The target was a fungal catechol 1,2-dioxygenase (from leotiomyceta), an enzyme that cleaves the aromatic ring of catechol. The site comprised the edge of a β-sheet, the largely hydrophobic surface beside it, and neighbouring helices and loops.

Target sequence: MINRAGQMSSEKRNESQLLADVLGLESLVDDITYTLASEANDQPTATAVLGPVWRKDAPVCKYGGSIVSGFPDSDHTLMHGRVLDFDTGAPIENAELDVWHTGPNGLYESQDPDQPDMNLRGRIYTNQNGEYSFYCLRPTKYPIPYDGPAGELLQLLDRHPWRPAHIHFILSAPGYKPLVTMIFDRKSEYIDNDVAFAVKDSLIVDFFA

The starting design was a 79-residue minibinder with two strands followed by two helices.

Starting sequence: GRLLLEVPDGNGGYKPILSNPLQDAIDAKEKFLKVLEKYLENHDDEHSEYIEEIIEIVEEMIEELKKELAREAAIEAAQ

The predicted pose of the binder on its target:
Amino acid sequence: MINRAGQMSSEKRNESQLLADVLGLESLVDDITYTLASEANDQPTATAVLGPVWRKDAPVCKYGGSIVSGFPDSDHTLMHGRVLDFDTGAPIENAELDVWHTGPNGLYESQDPDQPDMNLRGRIYTNQNGEYSFYCLRPTKYPIPYDGPAGELLQLLDRHPWRPAHIHFILSAPGYKPLVTMIFDRKSEYIDNDVAFAVKDSLIVDFFA
Amino acid sequence: GRLLLEVPDGNGGYKPILSNPLQDAIDAKEKFLKVLEKYLENHDDEHSEYIEEIIEIVEEMIEELKKELAREAAIEAAQ
């Protein structure tokens, strides 16, 4: 099974990573890393693995602008909040949020020939009060690829292939350690039953009407 | 410095997203353990003994994480 996963891997699909996700190895590796380097990794907001679908040089999105360039029939969601210095409580002006998420069809733009380049990706900067504001789409659940060895293991374990809805973030600012994280939609199907065991309770948020 | 992300609280303000790394690790392993235990409830096959061994390892990891969490709580309370 592990050897077949390595043989099926490609630049668009990493079967070894999918198999590790299904077995909960990413969570285990995170725990080992935390134990060995706990003094060095003291981020107040929980981290998440960057993953394979992040793209550098996402378009700059003005304050209150939109990262949506595809799916013309979809309703927009306003994402807003603040970025603070944890130790002082002070807002951070001109902090960068690099964001990306799946479309309503469950595909990242880089996986979907029908989406415009860089759709649902953007770099947003906080204002003088540390506030960010941008329009996106409400994220959706999506299945990991399940037609290879990882899918065979899911069938053996009587498990579904679904990840709950989430939005990825990279936060950065001069003088700060970058923060790679994500937020999960509390109302998403599979929020308690993520195929990848990657949901952290503190990263579950509410989307308001 | 260290960055803190805030999101809406639903009442016109913001709330911080604050981590709990030991509890997060425990929660993830308990979810994984449930998957393995469900397998054993529904199967008795060539994989069952291997799954039981993995369960024992995961249970030991959970126990160690809970001891560390309790140790941190005791230190915090003593301050």
């Amino acid at each position: 099974m592990i050897n077949r996963a390595g043989q099926m891997s490609s630049e668009k699909r990493n079967e070894s990573q999918l198999l590790a996700d299904v077995l909960g190895l990413e969570s285990l590796v995170d725990d080992i890393t935390y134990t060995l380097a706990s003094e060095a990794n003291d981020q107040p907001t929980a981290t998440a693995v960057l993953g394979p679908v992040w793209r550098k040089d996402a378009p700059v999105c003005k304050y209150g602008g939109s990262i949506v360039s595809g799916f013309p029939d979809s309703d927009h969601t306003l994402m807003h909040g603040r970025v603070l210095d944890f130790d002082t409580g002070a807002p951070i002006e001109n902090a960068e949020l690099d964001v990306w998420h799946t479309g309503p069809n469950g595909l990242y733009e880089s996986q979907d020939p029908d989406q415009p380049d860089m759709n649902l990706r953007g770099r947003i900067y906080t204002n003088q009060n540390g506030e960010y504001s941008f329009y996106c789409l409400r994220p959706t659940k999506y299945p990991i690829p399940y037609d290879g060895p990882a899918g065979e293991l899911l069938q053996l374990l009587d498990r579904h292939p679904w990840r709950p809805a989430h939005i990825h973030f990279i936060l950065s600012a001069p003088g700060y350690k970058p923060l790679v994280t994500m937020i999960f939609d509390r109302k998403s199907e599979y929020i308690d039953n993520d195929v990848a065991f990657a949901v952290k309770d503190s990263l579950i948020v509410d989307f308001f009407a | 410095g260290r960055l803190l992300l805030e999101v809406p609280d639903g009442n016109g303000g913001y709330k911080p997203i604050l981590s709990n790394p030991l509890q997060d690790a425990i929660d993830a392993k308990e979810k994984f353990l449930k998957v393995l235990e469900k397998y054993l409830e529904n199967h008795d096959d060539e994989h069952s003994e291997y799954i039981e061994e993995i369960i024992e390892i995961v249970e030991e990891m959970i126990e160690e994480l809970k001891k560390e969490l309790a140790r941190e709580a005791a230190i915090e309370a003593a301050q």

All structures and outcomes described here came from computational prediction, and no affinity was measured. Each variant was built on and compared with the best design so far, called the parent.

## Variant 1: A25Q

A25Q was predicted to be neutral. Ala25, in the binder's first helix, only grazed target Asp31, and glutamine did no more despite its greater length and capacity for hydrogen bonding. The starting design remained the parent.

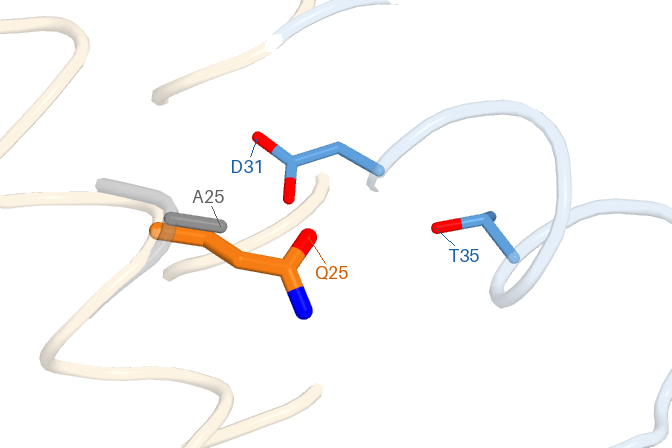
A25Q near target Asp31 and Thr35, with the old side chain in gray, the new one in orange and target residues in blue. Each close-up shows one of several predicted models, with close polar atoms joined by dashes; the text follows the consensus of the predictions, so the two can differ.

## Variant 2: L4F

The prediction for L4F was neutral, and the swap was not kept. Leu4, in the binder's first strand, paired its backbone with target Leu84 and lay against Pro44, Leu84 and Phe86. Phenylalanine preserved this arrangement and also reached target Asp85, while binder Leu3 gained contact with target Val83 and Leu179. The ring apparently fitted without offering an advantage.

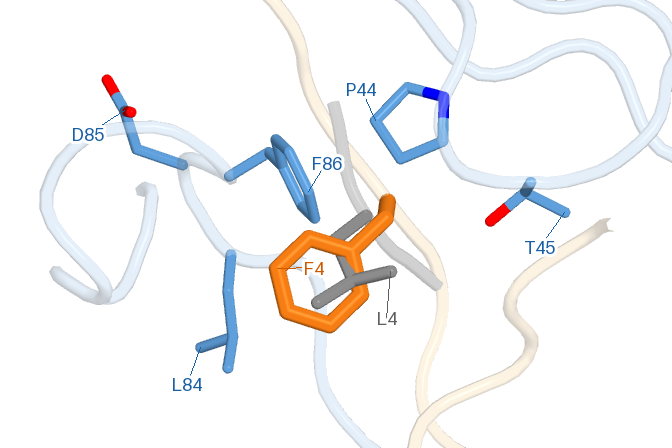
L4F beside target Pro44, Leu84, Asp85 and Phe86.

## Variant 3: L5W+I17W+V35W

L5W+I17W+V35W was predicted to be strongly deleterious and was discarded. In the first strand, binder Trp5 reached target Phe169 and Thr181 and hydrogen-bonded to Tyr132, but lost the backbone bond to Thr45. Binder Trp17, in a loop, added contacts with target Ile183, Ser202 and Val205, while Trp35 in the first helix exchanged target Phe197 for Leu157. So much added bulk may have strained the fit, although no single swap could be blamed.

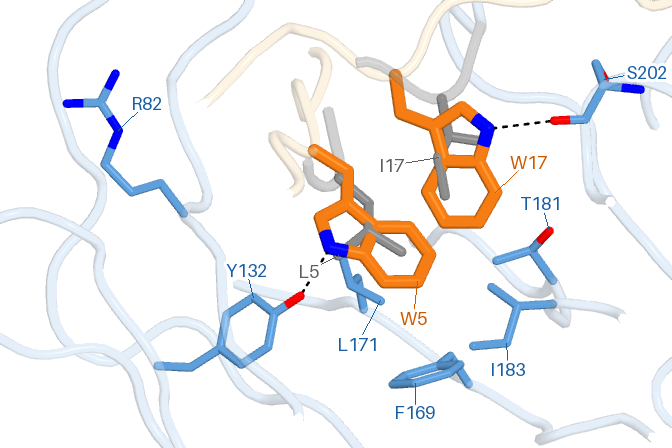
L5W and I17W among target Tyr132, Phe169, Leu171, Thr181, Ile183 and Ser202.

## Variant 4: D24R+V35I+H43Y

Together, D24R+V35I+H43Y were predicted to be deleterious, so the parent stood. Binder Asp24 had rested against target Lys200; in a shifted pose, arginine instead formed salt bridges with target Asp192 and Asp201. Binder Ile35 met target Leu157 in place of Arg159 and Phe197, and binder position 43 lost its faint contact with target Leu156. The new charge pairs may have been outweighed by losses elsewhere, including binder Arg2's hydrogen bond to target Asp42.

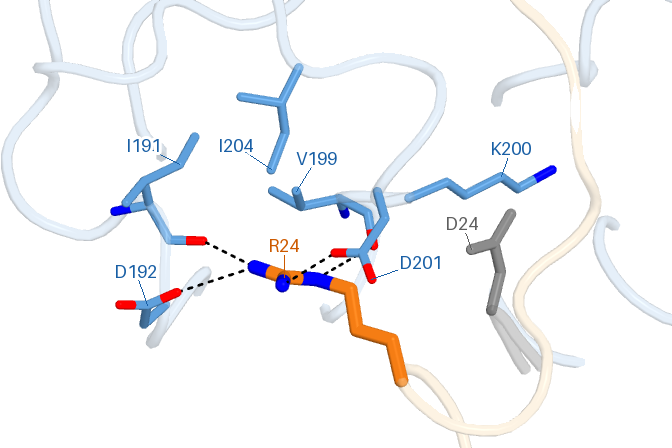
D24R near target Asp192, Lys200 and Asp201, with the old binder laid onto the new pose.

## Variant 5: L5F

L5F was neutral in the prediction and was not carried forward. Like leucine, binder Phe5 contacted target Tyr132 and Leu171 and made a backbone hydrogen bond to Thr45. It also extended to target Phe169 and Thr181, while binder Leu18 left target Phe86. This largely hydrophobic pocket seemed to have room for a ring, but filling it further brought no gain.

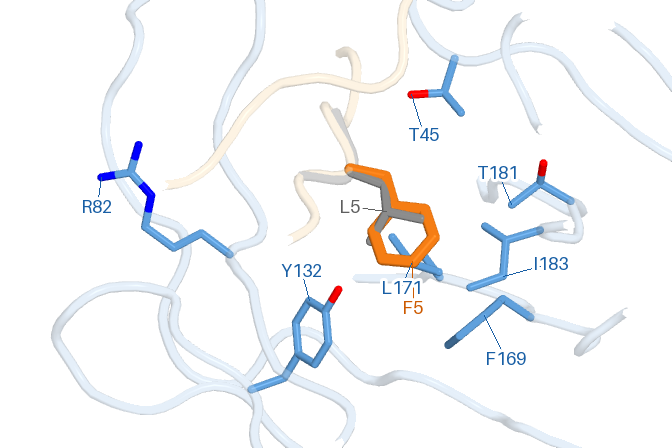
L5F among target Thr45, Tyr132, Phe169, Leu171 and Thr181.

## Variant 6: R2F+L3E+L5V

A strongly deleterious effect was predicted for R2F+L3E+L5V, which was dropped. The variant could not be placed reliably on the target, so only the old contacts offered clues. Binder Arg2 had formed a salt bridge with target Asp87, Leu3 had nestled against target Leu171, Ser172 and Tyr176, and Leu5 had occupied the adjacent pocket. Removing a charge pair, putting a carboxylate on a mostly nonpolar surface and shortening the pocket residue could each have contributed.

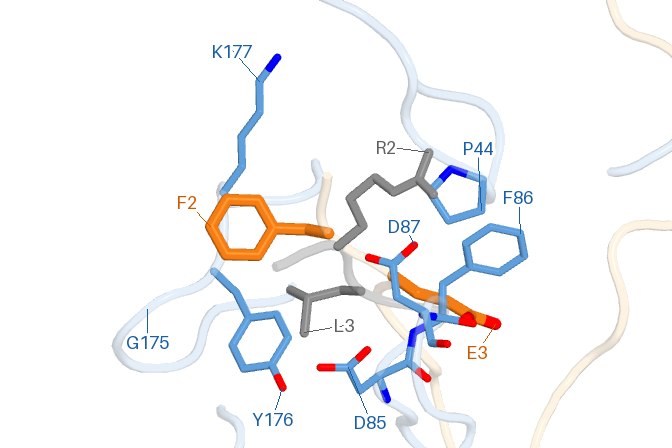
R2F and L3E near target Phe86, Asp87 and Tyr176, with the variant laid onto the earlier design's pose.

## Variant 7: A25L

A25L was predicted to be neutral, leaving the parent unchanged. Where alanine had scarcely reached target Asp31, leucine lay against Asp30, Asp31 and Tyr34, and binder Glu72 gained a hydrogen bond to that tyrosine. A partly acidic surface probably offered little reward for a hydrophobic side chain.

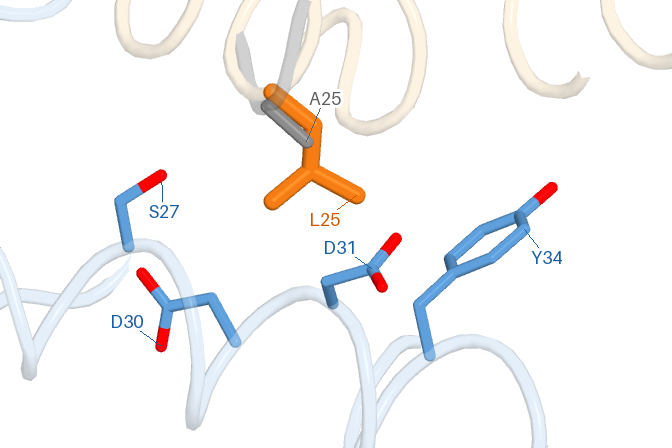
A25L beside target Asp30, Asp31 and Tyr34.

## Variant 8: L3I

The L3I swap had a neutral predicted effect and was not adopted. Isoleucine met the same target residues as leucine: Leu171, Ser172 and Tyr176. Elsewhere, binder Lys38 gained a salt bridge with target Asp158, and binder Ile17 lost touch with target Leu203. The patch around binder position 3 appeared to accept either branching pattern.

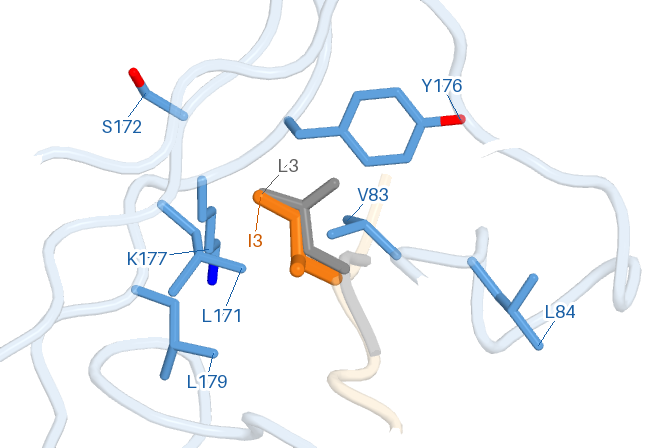
L3I among target Val83, Leu171, Ser172, Tyr176 and Leu179.

## Variant 9: E72K

E72K, a charge reversal in the binder's second helix, was predicted to be neutral. Neither glutamate nor lysine held a persistent target contact in this pose, which probably explained the indifference to charge. The parent kept Glu72.

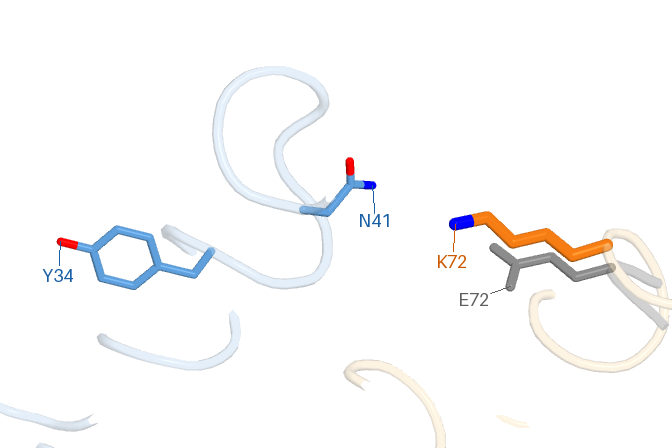
E72K with target Tyr34 and Asn41.

## Variant 10: L5Y

For L5Y the predicted outcome was neutral, and leucine stayed. Binder Tyr5 lay against target Tyr132, Phe169 and Leu171 and hydrogen-bonded to Tyr132, but lacked the backbone bond to Thr45. Binder Tyr14 also lost its hydrogen bond to target His80, and binder Pro8 and Ile17 lost some packing. Gains and losses may have cancelled.

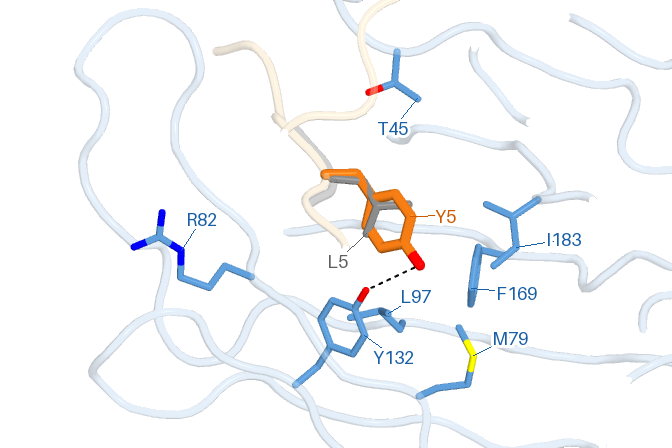
L5Y among target Thr45, Leu97, Tyr132 and Phe169.

## Variant 11: E72M

E72M was predicted to be neutral and was set aside. Methionine, like glutamate, found no lasting partner on the target. Some distant contacts disappeared, including the backbone bond from binder Gly1 to target Lys177, without evident cost.

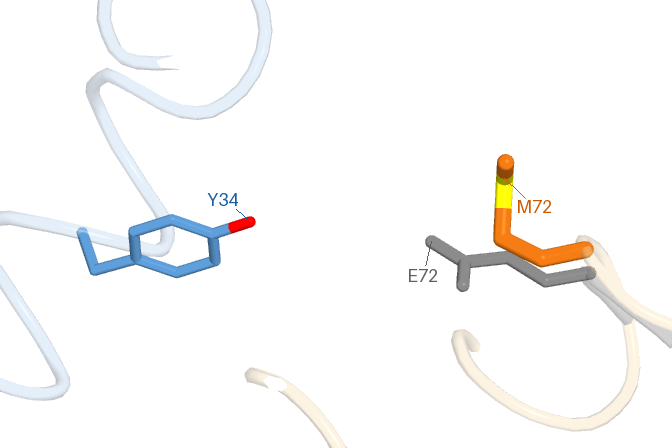
E72M with target Tyr34.

## Variant 12: I17W+S19M+A28L

The combination I17W+S19M+A28L was predicted to be deleterious and was not kept. Binder Ile17 and Ser19 had tied their loop to target Gln43, Pro44 and Thr45 through hydrogen bonds. In a shifted pose, their larger replacements lay instead on the surface formed by target Leu179, Thr181, Ile183 and Leu203. Binder Leu28 settled against target Phe197, which alanine had only brushed, and Ala198. The added packing may not have repaid the lost polar contacts, but the swaps were not tested separately.

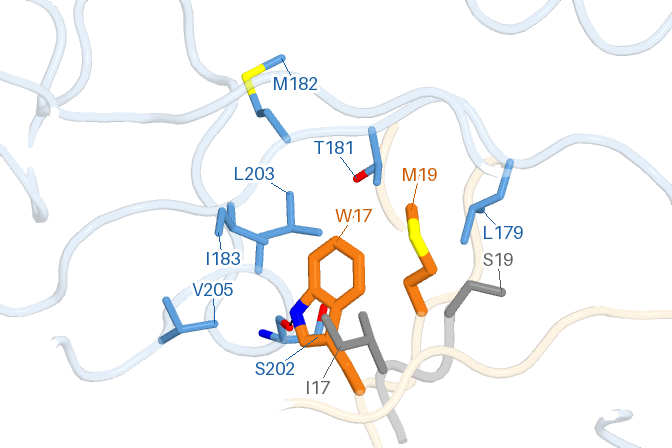
I17W and S19M beside target Leu179, Thr181, Ile183, Ser202 and Leu203.

## Variant 13: L5M

L5M was predicted to be beneficial, and this variant became the parent. Methionine retained target Tyr132 and Leu171, added Phe169 and gave up the backbone bond to Thr45. The pose shifted: binder Lys15 hydrogen-bonded to the backbone of target Ile204, and binder Ile17 and Leu18 met target Ile183 and Ser202, respectively. Binder Arg2 and Pro8 lost some contacts.

Reaching target Phe169 could not alone explain the gain, since phenylalanine and tyrosine had done so with neutral results. The flexible, unbranched methionine may have filled the pocket while letting the rest of the binder settle more favorably.

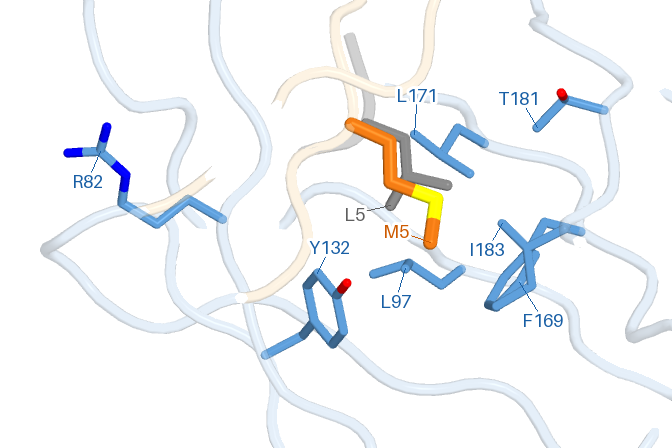
L5M among target Leu97, Tyr132, Phe169, Leu171 and Ile183.

## Variant 14: L22Y+E64D+E68L

On the L5M parent, L22Y+E64D+E68L was predicted to be deleterious and was rejected. Binder Tyr22 reached target Thr35 and Ala40, where leucine had made no stable contact. E68L removed a negative charge near target Glu39 and left a leucine just touching target Leu36, while binder position 64 stayed unengaged. However, the pose moved, parting binder Met5 from target Tyr132 in its packing and undoing the recent contacts with target Ile183 and Ile204. These losses plausibly outweighed the local gains.

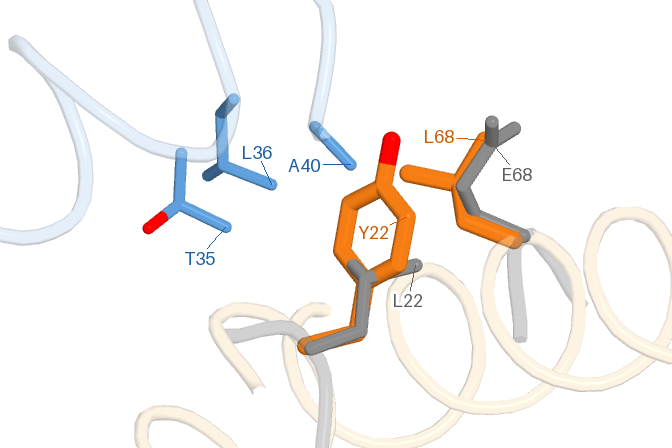
L22Y and E68L near target Thr35, Leu36 and Ala40, with the old binder laid onto the new pose.

## Variant 15: D24L

D24L gave a neutral prediction, and the parent was retained. Leucine still lay against target Lys200 but could not reproduce aspartate's salt bridge, and binder Leu18 lost its packing with target Ser202. The charge pair therefore seemed dispensable, perhaps because contact with the lysine's aliphatic stem served about as well.

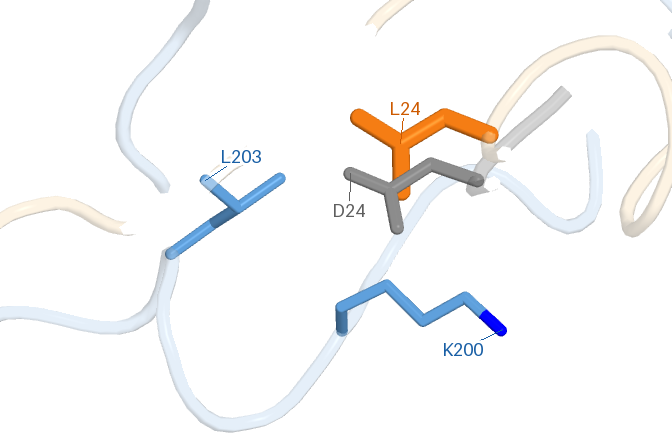
D24L beside target Lys200 and Leu203.

## Variant 16: Y14W+L18E+P21A

Y14W+L18E+P21A was predicted to be beneficial, and all three swaps joined L5M in the parent. In the second strand, binder Trp14 covered target Gly81 and Arg82 as tyrosine had. Binder Glu18 kept the backbone hydrogen bond to target Ser202 without leucine's packing, and binder Ala21 only skimmed target Val180, whereas proline had rested on Leu179. Binder Lys15 gained a hydrogen bond to the backbone of target Asp201, while binder Tyr50 left target Leu19. These contacts did not clearly explain the gain or single out a swap.

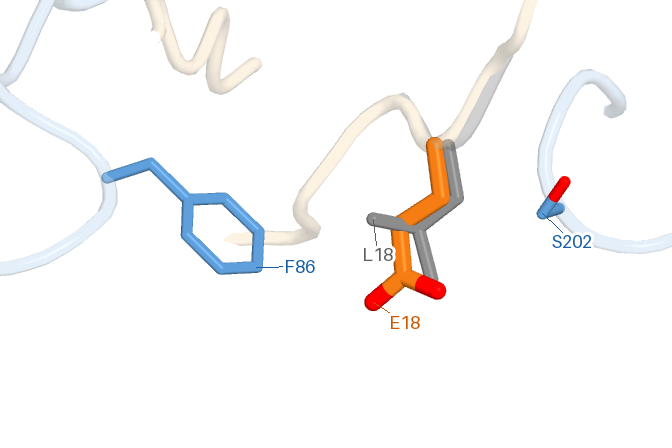
L18E with target Phe86 and Ser202.

## Variant 17: Y39F

Y39F was predicted to be strongly deleterious, so tyrosine was kept. Both rings, in the binder's first helix, lay on target Leu156 and Leu157. Yet the pose shifted, and hydrogen bonds were lost from binder Lys15 to target Asp201 and Ile204 and from binder Ser19 to target Thr181. Those losses may account for the penalty, but the hydroxyl had shown no bond to the target, and why its removal moved the binder remained unclear.

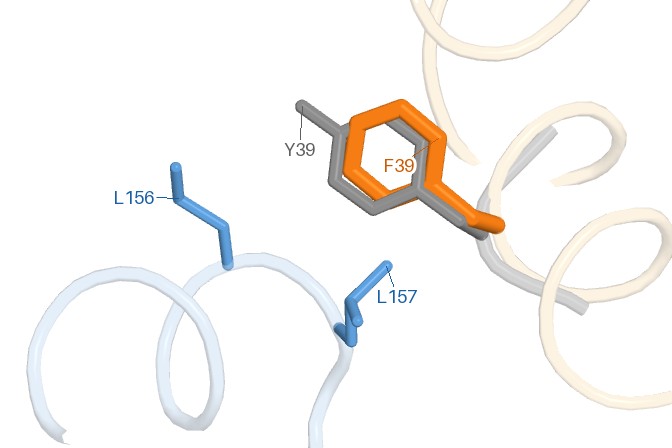
Y39F beside target Leu156 and Leu157, with the old binder laid onto the new pose.

## Variant 18: E64D

On its own, E64D was predicted to be neutral and was not retained. Neither acidic side chain at this second-helix position engaged the target consistently. This suggested that the penalty in variant 14 had come from L22Y, E68L or both, although the parent had since changed.

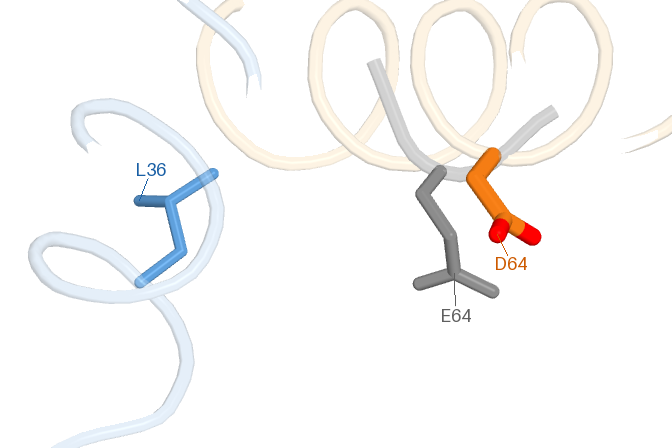
E64D with target Leu36.

## The final design and the preferences of the site

The best design was variant 16, carrying L5M+Y14W+L18E+P21A. Its interface was modelled with confidence and was predicted to be far better than that of the starting design.

Final sequence: GRLLMEVPDGNGGWKPIESNALQDAIDAKEKFLKVLEKYLENHDDEHSEYIEEIIEIVEEMIEELKKELAREAAIEAAQ

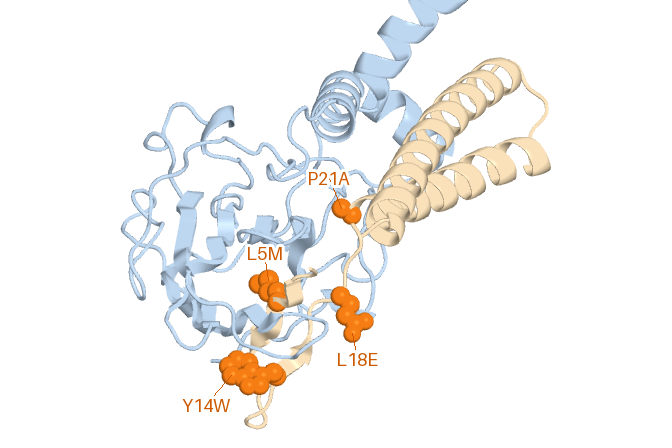
The whole final complex, with the target in pale blue, the binder in pale orange and side chains that differ from the start as orange spheres.

The predictions favored a binder whose first strand paired with the target backbone at Arg82, Leu84 and Phe86, flanked by salt bridges from binder Arg2 to target Asp87 and from binder Glu6 to target Arg82. Between these, they favored hydrophobic side chains: leucine or isoleucine at position 3, leucine or phenylalanine at 4, and methionine at 5, facing target Tyr132, Phe169 and Leu171. L5M was the only swap predicted to help on its own; binder Trp14, Glu18 and Ala21 were favored as a set.

Further along, the preferred pose used polar binder Lys15 and Ser19 for hydrogen bonds and placed binder Ile17 on target Ile183. The first helix presented Phe32, Val35, Leu36 and Tyr39 to a hydrophobic surface including target Leu23, Leu156, Leu157 and Phe197, with tyrosine strongly preferred over phenylalanine at position 39. Single swaps at binder positions 24, 25, 64 and 72 made little difference, although Glu72 was tested before it paired with target Lys177.

The predictions argued against combining several bulky swaps at binder positions 5, 17, 19, 28 and 35, and against removing the first strand region's charge pairing and hydrophobic contacts together. They also disfavored helix swaps that displaced the binder, even when those swaps made new local contacts.